The target is a bacterial DUF6883 domain-containing protein, or possibly one domain of it.

Target sequence: MMNQLPNYEPAVIEDSKLVDYALNPNNERGQHKAQVFARSLGFDLSNWERLKREILIGLPMHEAASISETDFGRKCEVVIDITGPNGRTVPVKTIWQYDRLADGAFADAPRLVTMYIV

Starting nanobody, numbered sequentially along the chain: EVQLVESGGGLVRAGGSLRLSCAASLRTFFGYDQILGWFRQDPGKEREFVAAIRGDGSSTSYPDSVKGRFTISKDNARNAVYLQMNNLKPEDTAVYYCAVDAPPGGGSRFKTYWGQGTQVTVSS

All structures here are modeled, so every effect on binding is a prediction rather than a measurement.

The first design makes the change p.Ala99Leu in the binder's CDR3, where alanine packs against target Phe72. Predicted binding is much weaker, and the starting sequence remains the parent. No reliable pose emerges. Leucine may crowd this setting, but there are no contacts to confirm that.

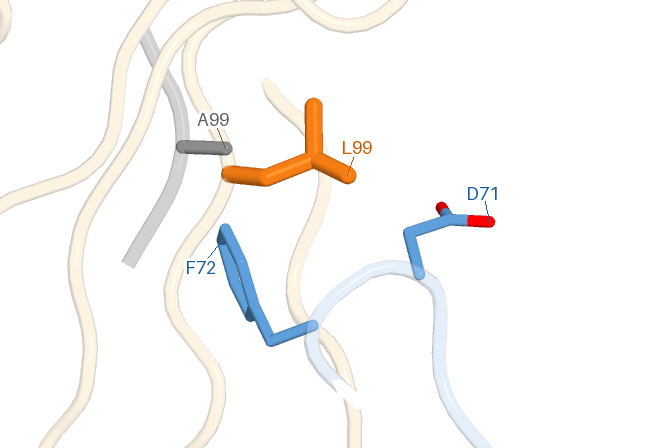
The change p.Ala99Leu beside target Asp71 and Phe72, with the old side chain in gray, the new one in orange and target residues in blue. Only one of the repeated predictions is pictured each time, with dashes for its possible hydrogen bonds; the discussion ignores those that don't recur across predictions.

Also in CDR3, p.Phe110Arg replaces a ring that rests on target Lys75, Ile95, Val113 and Thr114. The result is a large predicted loss, and the binder cannot be placed with confidence. This patch is largely nonpolar and bordered by a lysine, so a positive side chain probably suits it poorly.

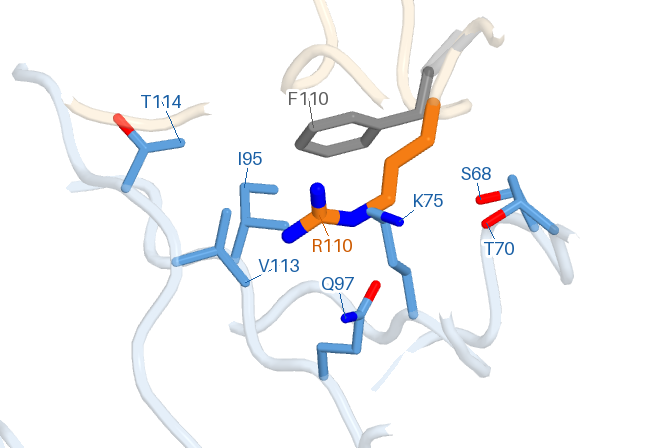
The change p.Phe110Arg laid onto the parent's pose, near target Lys75, Ile95, Val113 and Thr114.

In CDR1, p.Ile35Gln alters another residue that leans on target Phe72. This design is predicted to bind more tightly and becomes the parent. Glutamine keeps the Phe72 contact and adds a hydrogen bond to target Gln97. The likely advantage is that its amide can engage a polar neighbor, which isoleucine cannot.

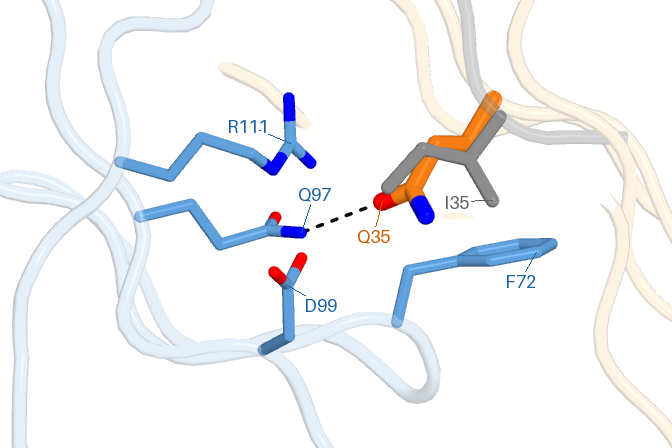
The change p.Ile35Gln among target Phe72, Gln97, Asp99 and Arg111.

The change p.Lys111His affects a CDR3 residue that only grazes target Thr70. Predicted binding is unchanged, and the parent keeps lysine. Histidine makes the same marginal contact, which suggests that neither side chain contributes much.

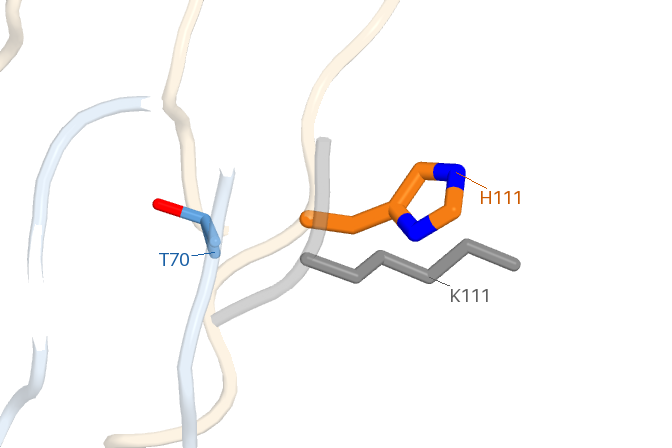
The change p.Lys111His near target Thr70.

Next, p.Gly107Ile adds a branched side chain where CDR3 brushes target Tyr116. The design is expected to bind about as well as the parent and is set aside. Isoleucine finds no lasting contact with the target, so its nonpolar surface apparently goes unused.

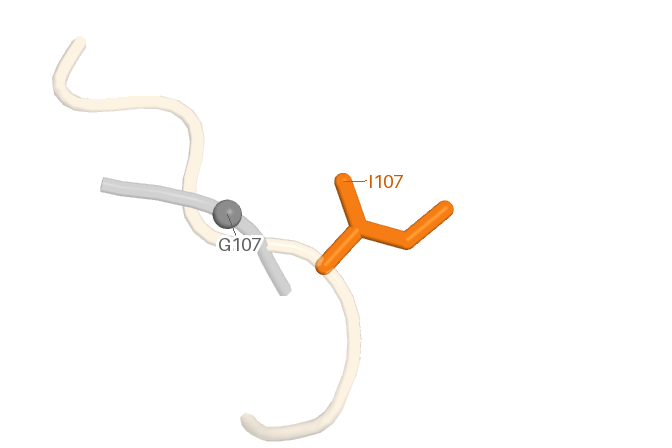
The change p.Gly107Ile, with the parent laid onto the new pose and no target residue close enough to draw.

With p.Ala99Gly, the binder gives up the methyl group that sits against target Phe72. There is no predicted gain or loss, and alanine stays. Glycine hardly reaches the ring, implying that this small contact is dispensable.

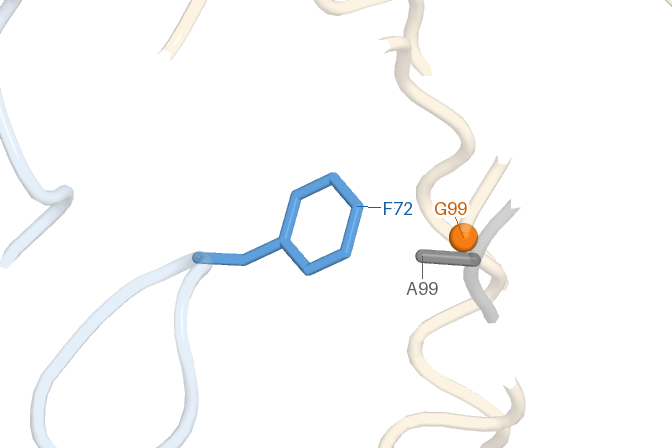
The change p.Ala99Gly next to target Phe72.

In CDR1, p.Tyr32Phe removes the hydroxyl from a ring that packs against target Tyr21. Predicted binding holds level, so tyrosine is retained. Phenylalanine still meets Tyr21 and also lies against target Lys17 and Asp20. The ring seems able to do the job here without its hydroxyl.

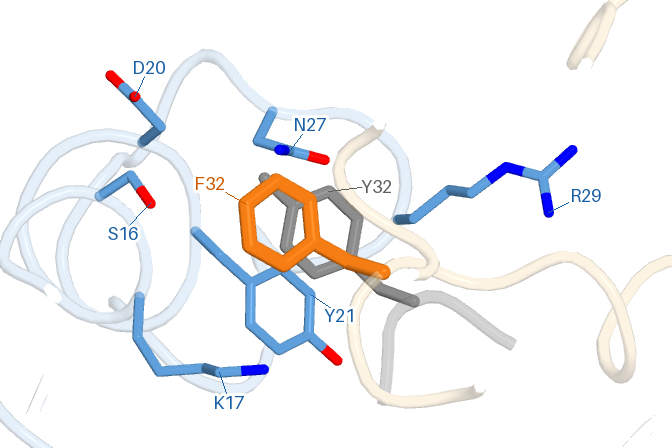
The change p.Tyr32Phe alongside target Lys17, Asp20 and Tyr21.

The change p.Ala99Leu returns, now on the Gln35 parent, again replacing the alanine that touches target Phe72. This time predicted binding is unchanged, and the parent stands. Leucine packs against target Asp71 and Phe72, while the binder's framework Trp114 loses its contact with Asp71. Leucine can therefore fit. Since the two leucine designs differ only at position 35, tolerance for it may depend on that residue, which shares the Phe72 ring.

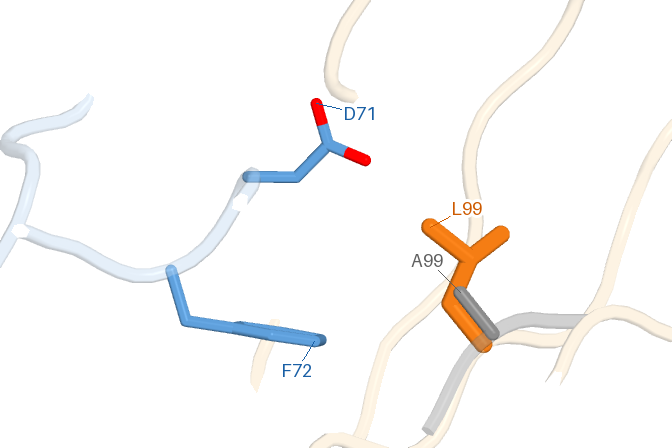
The change p.Ala99Leu on the Gln35 parent, beside target Asp71 and Phe72.

In CDR2, p.Arg54Tyr replaces an arginine that forms salt bridges with target Glu14 and Asp99 but also presses against the like-charged target Arg111. Predicted binding is improved, and Tyr54 is carried forward. Tyrosine packs against target Phe72, Asp99 and Arg111 and hydrogen-bonds to the Arg100 backbone. Binder Tyr32 and Asp56 gain backbone hydrogen bonds with target Lys17 and Glu14, respectively, although binder Gln35 loses its bond to Gln97. In this parent, relief from repulsion by Arg111 plausibly helps offset the lost salt bridges.

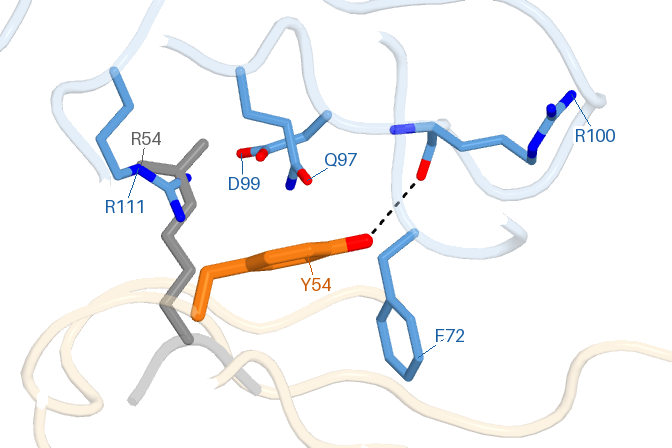
The change p.Arg54Tyr near target Phe72, Asp99, Arg100 and Arg111, with the parent laid onto the new pose.

The change p.Gly106Asp puts an acid at a CDR3 position that skims target Tyr116. Predicted binding is neither stronger nor weaker, and glycine remains. Aspartate touches Tyr116 just as lightly and has no evident partner for its charge.

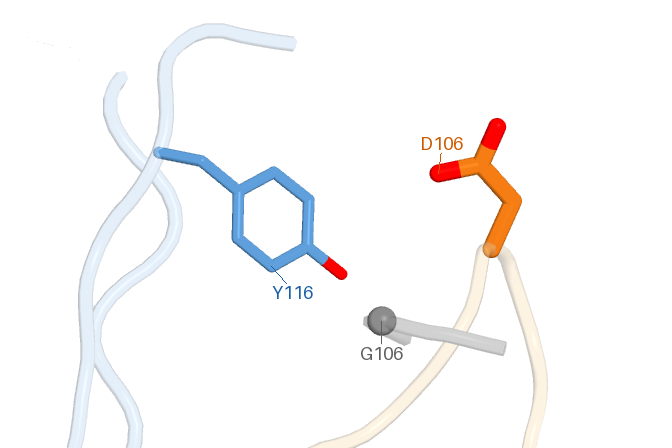
The change p.Gly106Asp near target Tyr116, with the parent laid onto the new pose.

Another design, p.Ala99Trp, places a large ring where the binder's alanine meets target Phe72. It is expected to be a far weaker binder and is dropped. The pose shifts, leaving tryptophan against target Arg29, while binder Phe39 and Pro63 lose their contacts with target Asp71 and Ala102, respectively. A space that accepts glycine, alanine and sometimes leucine is probably too small for an indole.

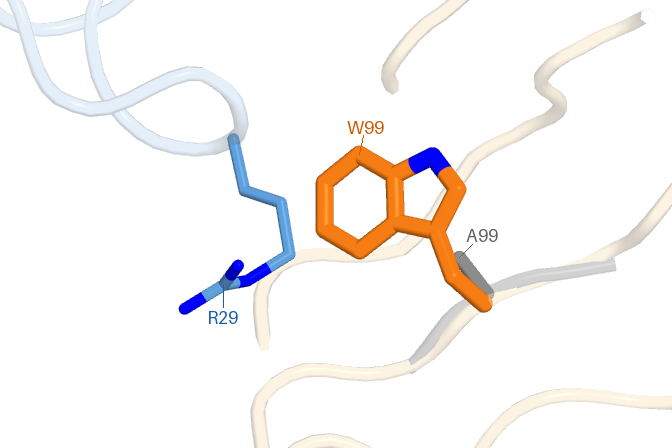
The change p.Ala99Trp with target Arg29, showing the parent laid onto the new pose.

One position along CDR3, p.Val100Thr swaps a methyl for a hydroxyl on a residue in only faint contact with target Phe72. Predicted binding is reduced, so valine stays. Threonine's contact is equally faint, yet the binder moves. Its Tyr32 leaves target Lys17 and Tyr21 for Tyr116, and its Asp33 loses a hydrogen bond to Tyr21 while picking up target Lys75 and Ile95. The local contacts do not explain this, though valine may help support the loop's shape.

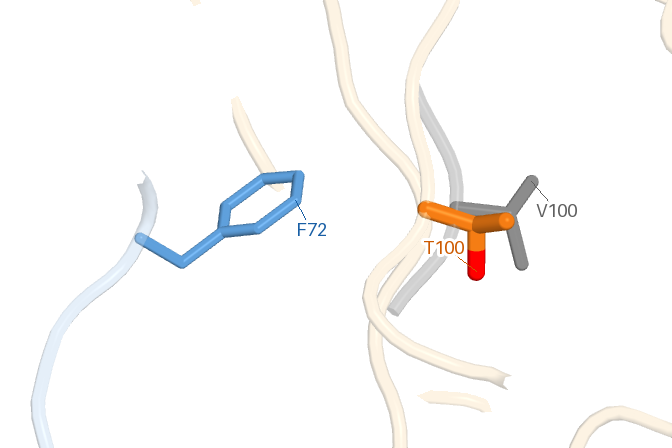
The change p.Val100Thr near target Phe72, with the parent laid onto the new pose.

The change p.Asp101Tyr replaces a CDR3 acid that forms a salt bridge with target Lys75, hydrogen-bonds to Thr70 and packs against Thr70 and Phe72. This design is predicted to bind much more weakly and is not kept. Tyrosine touches the same residues and hydrogen-bonds to target Ser68, but the salt bridge and the Thr70 bond are gone. Binder Asp33 also loses target Thr114, and binder Asp56 loses its packing against target Ser16. The site appears to need a compact, negative group that extra packing cannot replace.

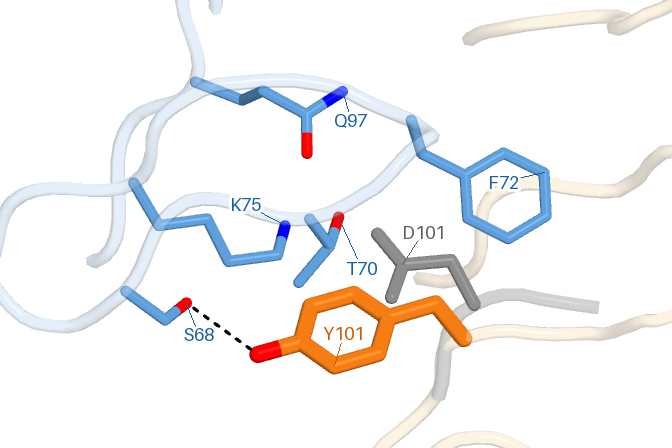
The change p.Asp101Tyr among target Ser68, Thr70, Phe72 and Lys75.

In CDR2, p.Ser61Tyr enlarges a residue lying just within reach of target Arg100, Leu101 and Ala102. Predicted binding is unchanged, and serine is retained. Tyrosine settles against Leu101, and binder Tyr54 and Phe110 gain contacts with the target's Phe72 backbone and Ile95, respectively. Binder Ala52 and Asp56, however, lose their packing against target Phe72 and Ser16, so the effects may cancel.

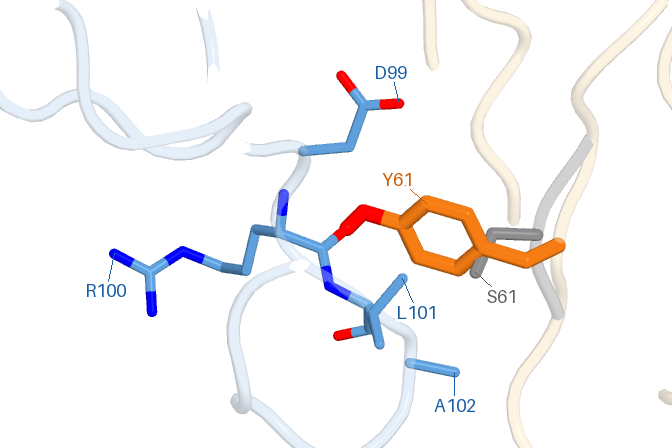
The change p.Ser61Tyr beside target Arg100, Leu101 and Ala102.

Back in CDR1, p.Gln35Asp shortens and charges a side chain that, in the current parent, simply packs against target Phe72. Predicted binding is stronger, making this design the new parent. Aspartate keeps Phe72, restores the hydrogen bond to target Gln97 and forms a salt bridge with target Arg111. These bonds seem to outweigh both the nearby negative charge of target Asp99 and binder Tyr54's lost contact with Phe72.

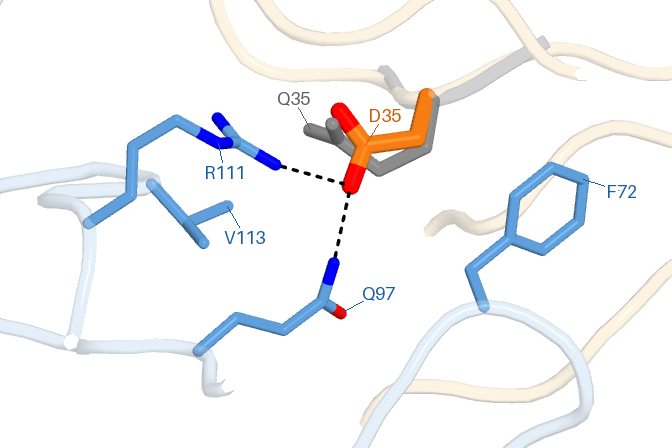
The change p.Gln35Asp among target Phe72, Gln97 and Arg111.

The change p.Tyr54Arg restores the original CDR2 residue in place of a tyrosine that packs against target Asp99 and hydrogen-bonds to the Arg100 backbone. It brings a predicted gain and is carried forward. Arginine forms a salt bridge with Asp99 and hydrogen-bonds to the target backbone at Phe72 and Arg100, while again lying near target Arg111. Binder Asp33 gains a salt bridge with target Lys33, and binder Asp56 shifts toward target Ser16 and Lys17, easing its like-charge contact with Glu14. The preference at position 54 has thus reversed. Binder Asp35 probably balances the charge of Arg111, making room for a positive residue that can pair with Asp99.

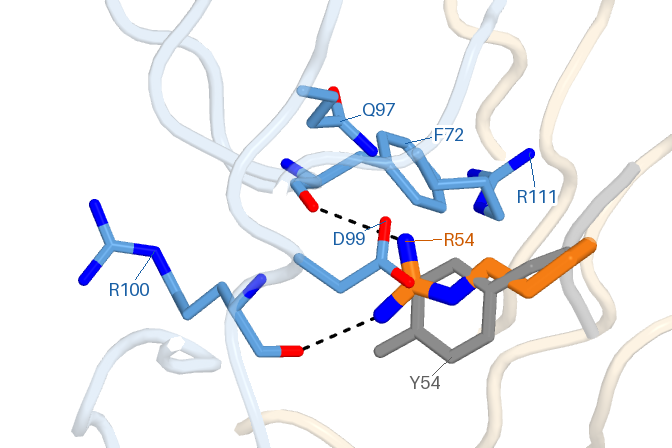
The change p.Tyr54Arg among target Phe72, Asp99, Arg100 and Arg111.

In CDR1, p.Asp33His replaces an acid that forms salt bridges with target Lys17 and Lys33, hydrogen-bonds to Thr114 and packs against Tyr21 and Thr114. Predicted binding is weaker, and the parent keeps aspartate. Histidine merely rests against target Val113 and Thr114. Binder Tyr32 loses target Ser16, and a backbone hydrogen bond with target Arg29 passes from binder Asn76 to Phe29. A mostly neutral ring cannot pair with the lysines as a carboxylate does, which likely accounts for the loss.

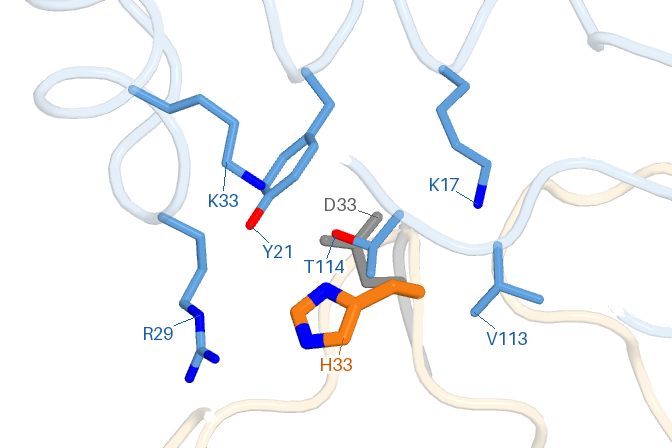
The change p.Asp33His near target Lys17, Tyr21, Lys33, Val113 and Thr114.

The best design overall is the parent carrying Asp35 and the restored Arg54. It has a confidently modeled interface and is expected to be a much stronger binder than the starting nanobody, from which it differs only by p.Ile35Asp.

Final sequence: EVQLVESGGGLVRAGGSLRLSCAASLRTFFGYDQDLGWFRQDPGKEREFVAAIRGDGSSTSYPDSVKGRFTISKDNARNAVYLQMNNLKPEDTAVYYCAVDAPPGGGSRFKTYWGQGTQVTVSS

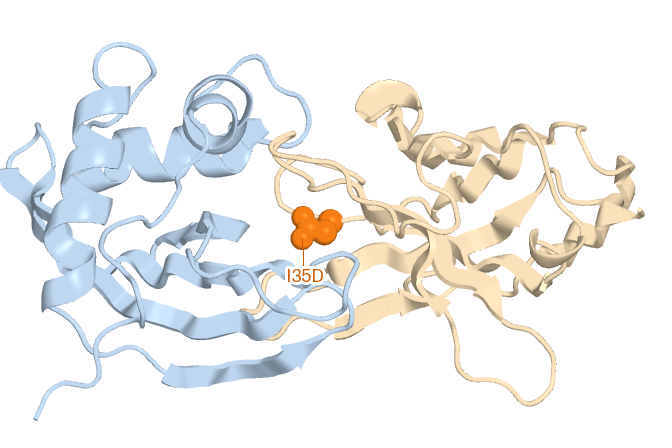
The final complex, with the target in pale blue, the binder in pale orange and the side chain that differs from the start as orange spheres.

The predictions favor a binder that meets this target's basic residues with short acidic side chains. Binder Asp33 serves target Lys17 and Lys33, binder Asp101 serves Lys75 and Thr70, and binder Asp35 serves Arg111 and Gln97 while still covering Phe72. With Asp35 present, arginine is preferred at binder position 54, facing target Asp99. With Gln35, tyrosine is preferred, so these positions are best chosen together.

Aromatic packing complements the charges. The models favor Phe110 on the binder against the target's Val113 and Thr114 patch, and either tyrosine or phenylalanine at binder position 32 against target Tyr21. Binder position 99 is safest small, and position 100 does better as valine than as threonine.

The predictions argue against replacing the binder's Asp33 or Asp101 with rings, putting arginine at position 110, or forcing tryptophan against target Phe72 from position 99. The changes tried at binder positions 61, 106, 107 and 111, on the edge of the interface, are tolerated but offer no predicted gain.